# A nanobody against an archaeal archease domain-containing protein

The target was an archease domain-containing protein from Archaea.

Target sequence: MSAWTRPTTADIGLRVFSSSLDNLFCETTTGMQNLLMTKDSKVNINSIIRHSSQWNVSLRKNGTSDYEILLVKWLEEVLYRNEVHEEFLCELQIMIFDDDEYLNCNAQVDWVDSKLVEKGVEIKAVTSHELIIEQLKENQELGSKWEEVPSFVGPGWYCDIVFDI

Starting nanobody, numbered sequentially along the chain: QVQLVESGGGLVQPGGSLRLSCVASGFTPSLAFMNWFRQAPGKEREFVAGVITLVAFDYYADSVKGRFTVSRDDAKNTVYLQMNSLKPEDTGVYYCKRTEIKTGDTLWGQGTQVTVSS

Predicted starting complex, target first:
Amino acid sequence: MSAWTRPTTADIGLRVFSSSLDNLFCETTTGMQNLLMTKDSKVNINSIIRHSSQWNVSLRKNGTSDYEILLVKWLEEVLYRNEVHEEFLCELQIMIFDDDEYLNCNAQVDWVDSKLVEKGVEIKAVTSHELIIEQLKENQELGSKWEEVPSFVGPGWYCDIVFDI
Amino acid sequence: QVQLVESGGGLVQPGGSLRLSCVASGFTPSLAFMNWFRQAPGKEREFVAGVITLVAFDYYADSVKGRFTVSRDDAKNTVYLQMNSLKPEDTGVYYCKRTEIKTGDTLWGQGTQVTVSS
């Protein structure tokens, strides 16, 4: 025996654009959840009994607000809840706020029993590689290096993120 | 023996509708980008809409949001583009592109002509 096929990690990148940082976090989270579930599950999910919870993550500030680290921490919490508690997030509202010591992501979440959601792929990790969160000022243009992704014009926020699949 | 075949193009009046199909043959079901592009004469090819197979993820160019809908039948390895409220600016050859996520392997179809004219 002389050769073996190694597993290849497949990655999926998203670019997200939104008018606010709170909505940027919401839209990125929704994108991640849509990557996890099959099309049929997305159609059927509105028929499953929903539960409401409040989920929070915090990041100790080190002189600046690091929204990229906060987003990773939040998305890892969402994955953890799905994997460990069988709570599959299907709808959310987020408030991001600063206090003296912490940058906070507070989420009001609707979730369903994960066993009732058919998964299309597994997300192994949320990566910080190529992760960007930036604000665009009025009339600032963000071009695209991908044919599939449009250009955007501020004002607004954008996020580039890669999921390890 | 892998190929993508687009169909469903034609001549339609402004405000009309067309439904395009892209049949992927010779592929086993796998995670891939299935994207629609279009090209008008003398213009650069542009993205229209796309999906990721096997999962609940689709995306659209701003110029077609609310008018075009991508759907798919994974059992038939087929992606559809429903085009409503068509405008003369939508005229062009519509191409299907498949990119295998694991390998990056990319394949284009031959295209189907869409003409929106009064």

All structures and binding effects here were computed rather than measured, and the predictions may be mistaken.

## Design 1: D58P

The first substitution was D58P in the binder's CDR2, where the aspartate had no stable contact with the target. Bearing this substitution, the binder was predicted to bind much less strongly than the starting design, which remained the current lead.

No reliable bound arrangement emerged, and the aspartate's contacts did not explain why. Proline restricts the backbone and may have distorted the neighboring binder residues A56 and F57, both of which engaged the target.

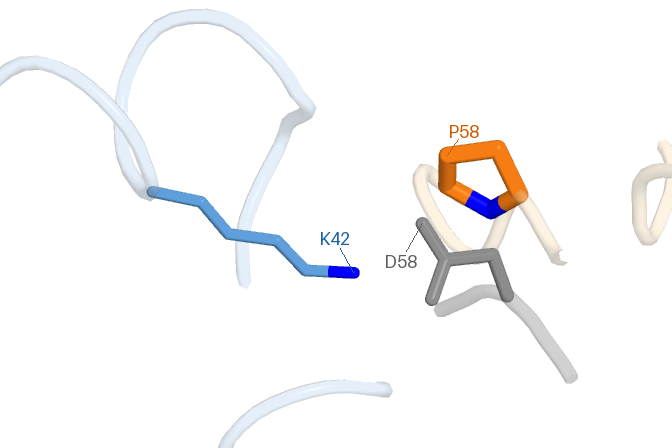
D58P near target K42, with the old side chain in gray, the new one in orange and the target in blue. In every panel, a dashed line is a polar contact in that particular model; the text counts only contacts that most of the models share.

## Design 2: L54T, V55P and A56H

Three adjacent CDR2 residues changed together. L54 had grazed target M37, T38 and G120, while V55 lay against target L35, G120 and V121. A56 had formed backbone-to-backbone hydrogen bonds with target N34 and M37 and also touched target K42. The combination was expected to weaken the complex greatly, and it was dropped.

The variant could not be placed with confidence. Proline may have bent the loop or histidine crowded it, but neither effect was isolated.

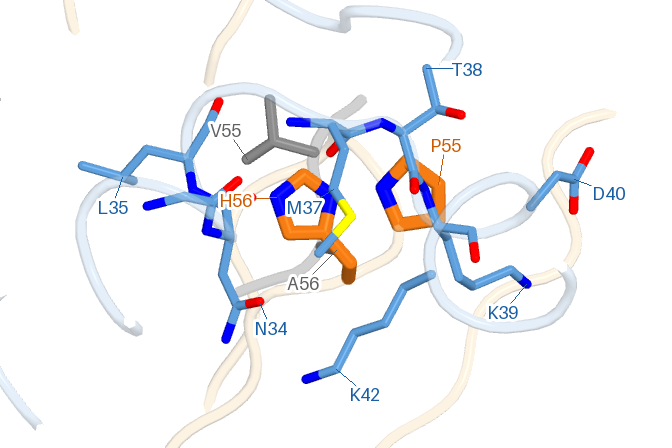
V55P and A56H laid onto the earlier design's pose, near target N34, L35, M37 and K42.

## Design 3: L31G

L31, in CDR1, had made a hydrophobic contact with target V121. L31G amounted to a large downgrade in predicted binding and was not kept.

The binding mode became uncertain. Glycine has no side chain to cover the target's valine, and its flexibility may also have loosened CDR1.

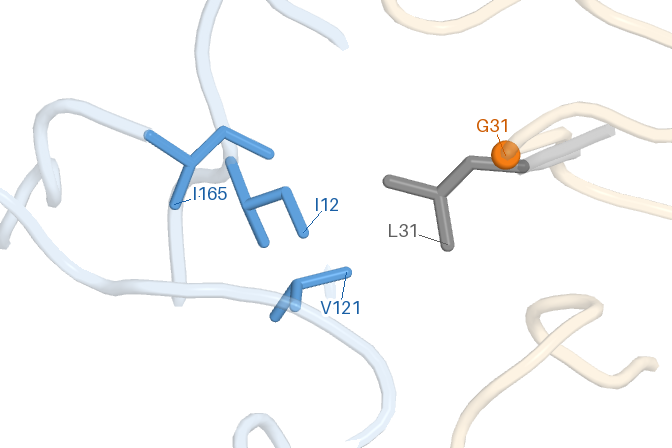
L31G beside target I12, V121 and I165.

## Design 4: I52L

I52, in CDR2, had rested against target I12. The binder with I52L underperformed the current lead in predicted binding, so isoleucine stayed.

The leucine only brushed target I12 and L35. The two isomers are similarly hydrophobic, but isoleucine branches closer to the backbone, a shape that probably fitted this patch better.

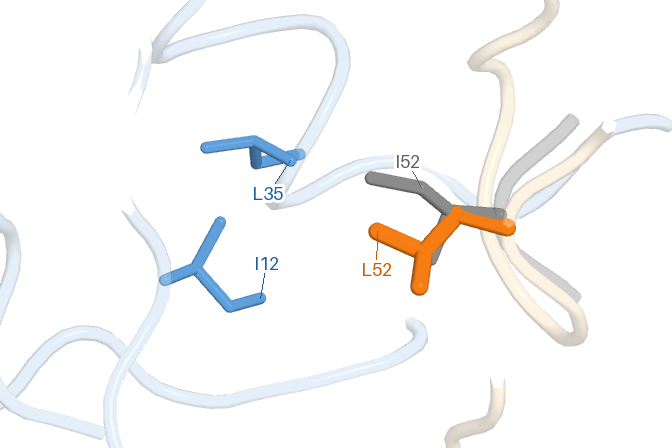
I52L with target I12 and L35.

## Design 5: A56G

This substitution removed the methyl group of A56, the CDR2 residue that hydrogen-bonded through its backbone to target N34 and M37 and touched target K42. Our model estimated that A56G sharply diminished binding, and it was discarded.

No dependable pose was found. Glycine can make the same backbone bonds in principle, so the methyl group probably contributed by filling a small space or steadying the loop.

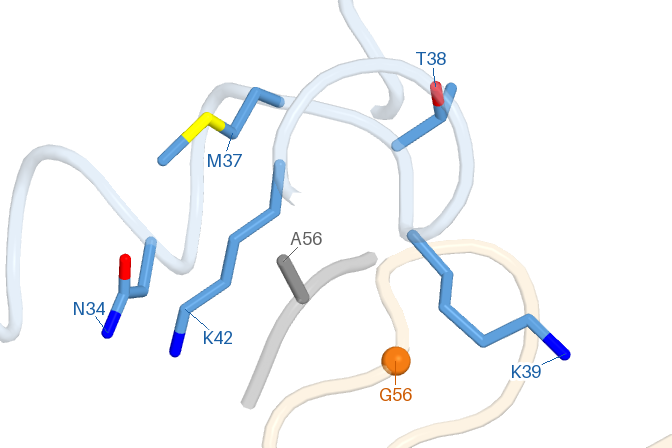
A56G laid onto the earlier design's pose, near target N34, M37 and K42.

## Design 6: A56D

A56D put a negative charge at the same CDR2 position, where alanine had met target N34, M37 and K42. With this substitution, the binder was predicted to hold the target far less strongly, and the lead was unchanged.

The model could not settle on a bound arrangement. Although target lysines lay nearby, a carboxylate was probably too bulky, or too costly to strip of water, so close to the target's backbone.

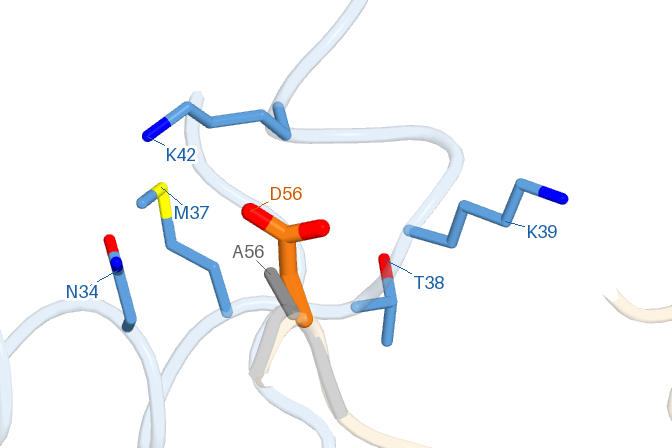
A56D among target N34, M37, T38, K39 and K42.

## Design 7: V55T

V55, in CDR2, had contacted target L35, G120 and V121. V55T was expected to strengthen the complex, and this design became the current lead.

Threonine kept the contact with target L35. Binder F57 gained a contact with target N34, and binder D58 formed a salt bridge with target K39, while binder R72 lost its backbone hydrogen bond to that lysine. Threonine resembles valine in shape but replaces one methyl with a hydroxyl, which may have let the loop settle in a way that benefited its neighbors.

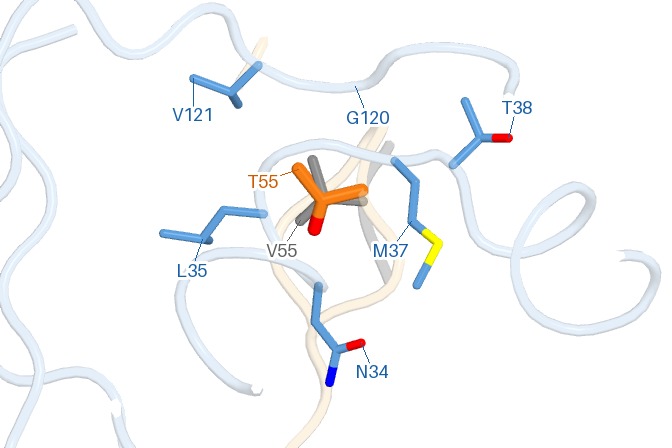
V55T near target L35, G120 and V121.

## Design 8: L31F, F33L and F57G

In CDR1, L31 had touched target V121 and F33 had touched target T5. In CDR2, the ring of F57 had lain among target A3, W4, L14, G31, N34 and L35. Together, the substitutions were a severe downgrade to predicted binding, and none was retained.

The complex had no well-defined arrangement. Losing the widely connected F57 ring was a plausible cause, although this design could not separate it from the CDR1 changes.

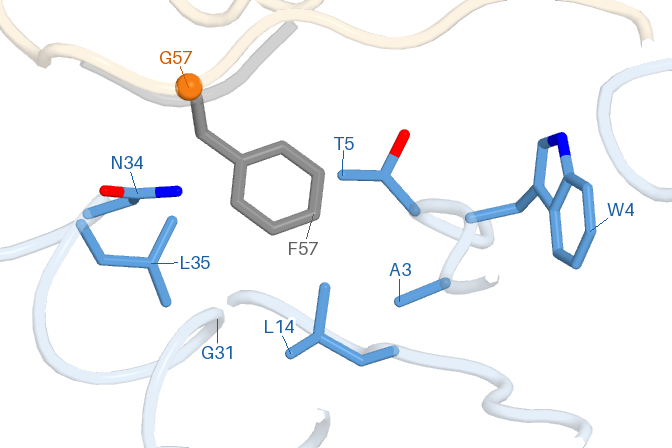
F57G with target A3, W4, L14, G31, N34 and L35.

## Design 9: L54D, A56T and I101L

In CDR2, L54 had skimmed target M37, T38 and G120, and A56 had held its backbone bonds to target N34 and M37. I101, in CDR3, had made a backbone hydrogen bond with target A10 and touched both that residue and target I12. The triple variant fell far short of the current lead in predicted binding and was set aside.

Its position on the target was unresolved. A branched residue at binder position 56 may have crowded the backbone pairing, but the other substitutions could also have contributed.

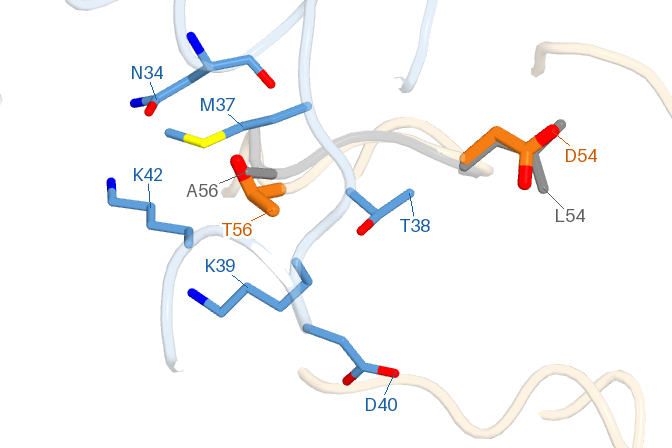
A56T and L54D laid onto the earlier design's pose, near target N34, M37, T38 and K42.

## Design 10: F33I

F33, in CDR1, had leaned against target T5. Our model estimated that F33I boosted binding, and it joined V55T in the current lead.

Isoleucine touched the same threonine, so the contacts alone did not explain the gain. A compact aliphatic group may simply have fitted the space more easily than a ring.

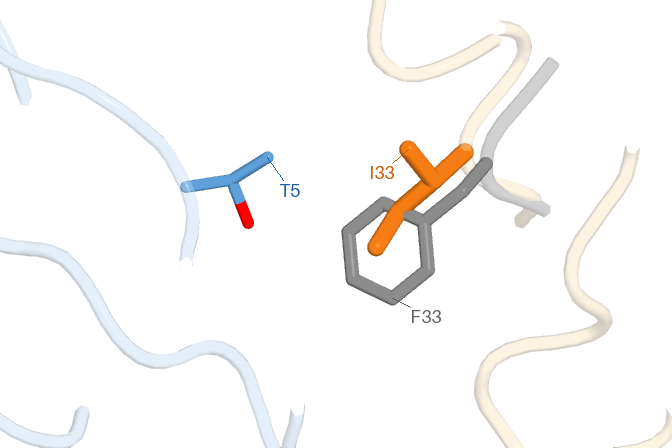
F33I beside target T5.

## Design 11: A56V

A56V added two methyl groups to the CDR2 alanine that contacted target N34, M37 and K42. Bearing it, the binder was predicted to bind much more weakly, so alanine was retained.

Valine preserved both backbone hydrogen bonds and additionally reached target T38 and K39, while binder I52 regained contact with target I12. More contacts thus did not mean better predicted binding. The branched side chain may have strained a site suited to a single methyl group.

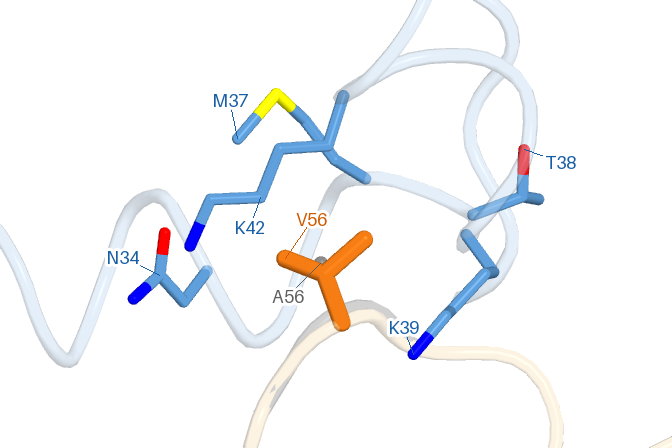
A56V among target N34, M37, T38, K39 and K42.

## Design 12: P29S, Y59A and K102R

P29, in CDR1, had no persistent target contact. Y59, in CDR2, had lain against target W4 and T5, and K102, in CDR3, had only grazed target A10. These substitutions were expected to strengthen the complex, and all three passed into the current lead.

S29 made no steady contact either, and A59 still touched target W4. R102 lay against target I165 and hydrogen-bonded to its backbone. Binder F47 and F57 gained contacts with target W4, and binder I52 with target I12. Removing the tyrosine ring may have made room for the target's tryptophan, while arginine offered longer reach and more hydrogen-bond donors. No single substitution could be given the credit.

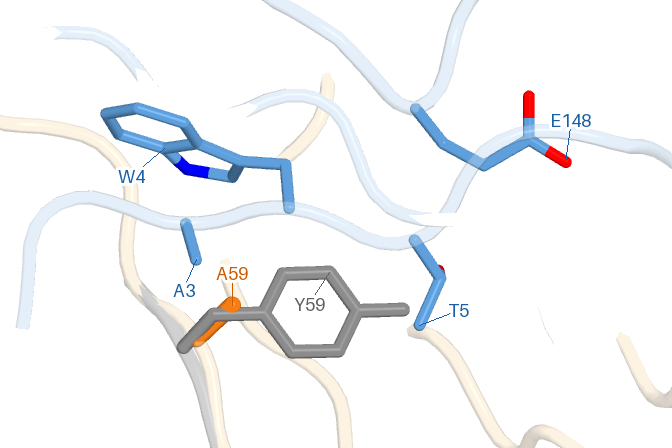
Y59A near target A3, W4, T5 and E148.

## Design 13: L54N

L54, in CDR2, had made only glancing contact with target M37, T38 and G120. L54N was essentially neutral for predicted binding, and the lead kept its leucine.

Asparagine brushed the same residues, along with target V121. This side chain probably sat at the rim of the interface, where polarity mattered little.

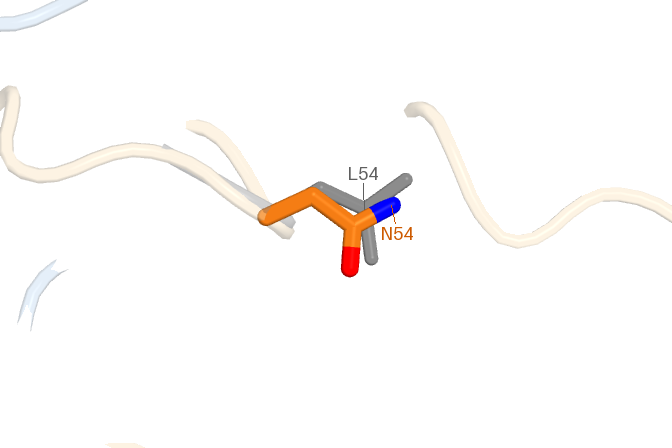
L54N, with no target residue close enough to be drawn.

## Design 14: A56E, A59F and R102W

In CDR2, A56 had paired with the backbone of target N34 and M37, and A59 had touched target W4. R102, in CDR3, had hydrogen-bonded to target I165. In the prediction, this variant trailed the current lead by a wide margin, and it was not pursued.

No trustworthy complex was obtained. Glutamate at binder position 56 was a likely contributor, given the results with aspartate and valine, though the two new aromatic residues may also have interfered.

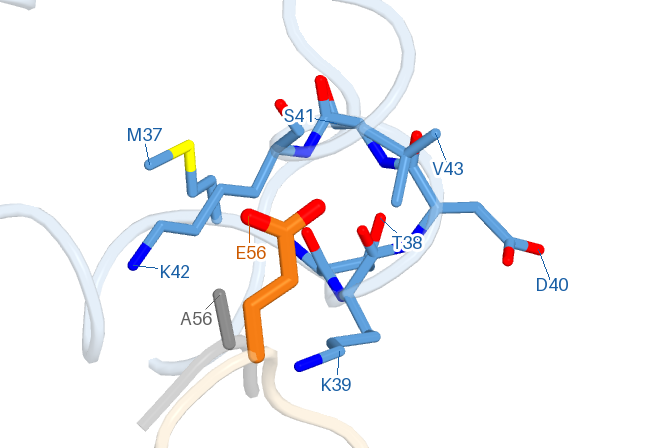
A56E laid onto the earlier design's pose, near target M37, T38, K39 and K42.

## Design 15: F57G

Here F57G was made alone. This CDR2 phenylalanine had contacted target A3, W4, T5, L14, G31, N34 and L35, with a backbone hydrogen bond to the asparagine. Our model estimated that the substitution greatly diminished binding, and the lead stood.

Glycine made only faint contact with target N34, and binder K65 lost its hydrogen bond to the backbone of target M1. The ring had apparently anchored the binder by spanning the target's strands and helix.

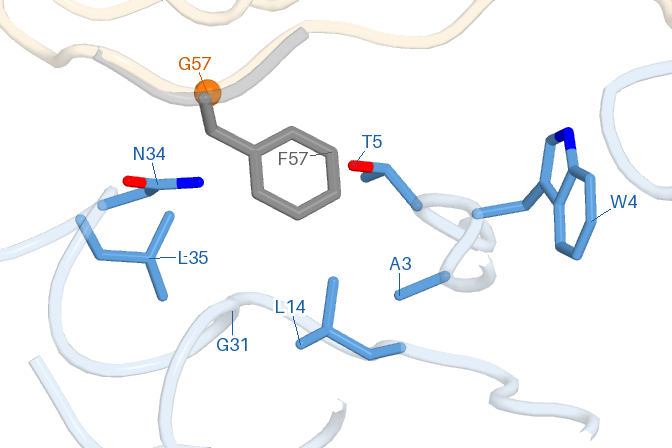
F57G with target A3, W4, T5, L14, G31, N34 and L35.

## Design 16: I33K, F57L and R102I

I33, in CDR1, had touched target T5. F57, in CDR2, had bridged the target's strands and helix, and R102, in CDR3, had bonded to target I165. With these substitutions, the binder was predicted to bind far less strongly, and they were rejected.

K33 formed a salt bridge with target E148, but L57 reached only target G31 and N34, and I102 merely skimmed target A10. Binder F37, F47 and K65 lost contacts with target E148, W4 and M1, respectively. The new ion pair apparently could not offset these losses, although each substitution's share remained unknown.

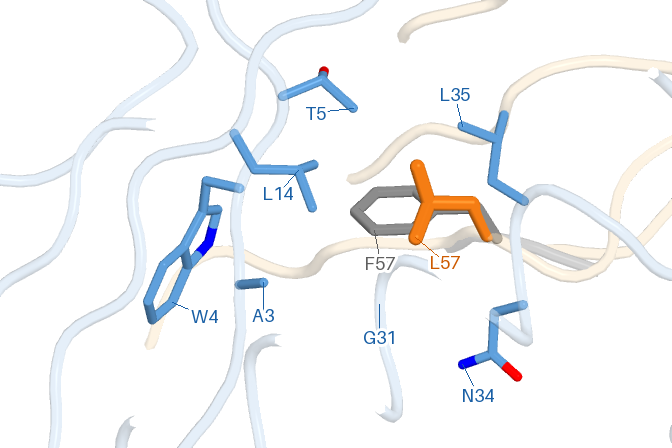
F57L with target A3, W4, T5, L14, G31, N34 and L35.

## The final design

Design 12 was the best overall, carrying P29S, F33I, V55T, Y59A and K102R. It was predicted to bind much better than the starting nanobody, with a confidently modelled interface.

Final sequence: QVQLVESGGGLVQPGGSLRLSCVASGFTSSLAIMNWFRQAPGKEREFVAGVITLTAFDAYADSVKGRFTVSRDDAKNTVYLQMNSLKPEDTGVYYCKRTEIRTGDTLWGQGTQVTVSS

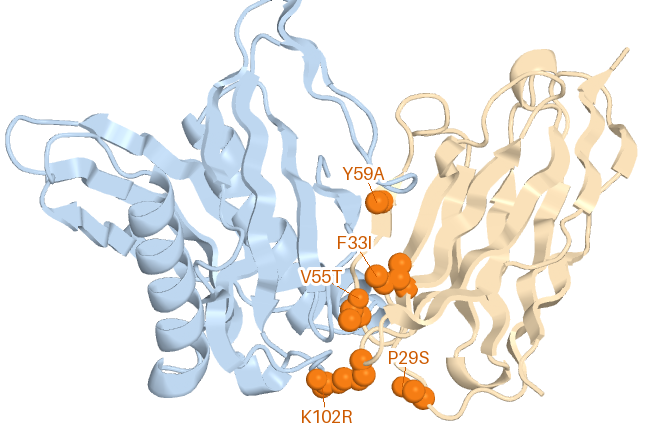
The final complex, with the target in pale blue, the binder in pale orange and the side chains that differ from the start as orange spheres.

## What the target wants from a binder

The predictions favored an interface centered on CDR2. Binder position 56 called for alanine, with its backbone bonded to target N34 and M37, and position 57 for a broad ring such as phenylalanine, reaching from target W4 to L35. Beside them, threonine was preferred to valine at 55, and binder D58 paired with target K39.

Aliphatic side chains suited the surrounding patches: binder L31 against target V121, I33 against target T5, and I52 against target I12. Alanine at binder position 59 and arginine at 102 were favored as part of a combination, while position 54 tolerated asparagine. Other contacts were present but not tested individually, including binder I101 with target A10 and I12, binder F37 and F47 with target E148, and salt bridges from binder R45 and K97 to target E147 and E148, respectively.

The predictions argued against glycine at binder positions 31, 56 and 57, proline at 58, leucine at 52, and every larger residue tried at 56. Overall, they favored preserving the shape of the CDR2 core and making modest adjustments around it.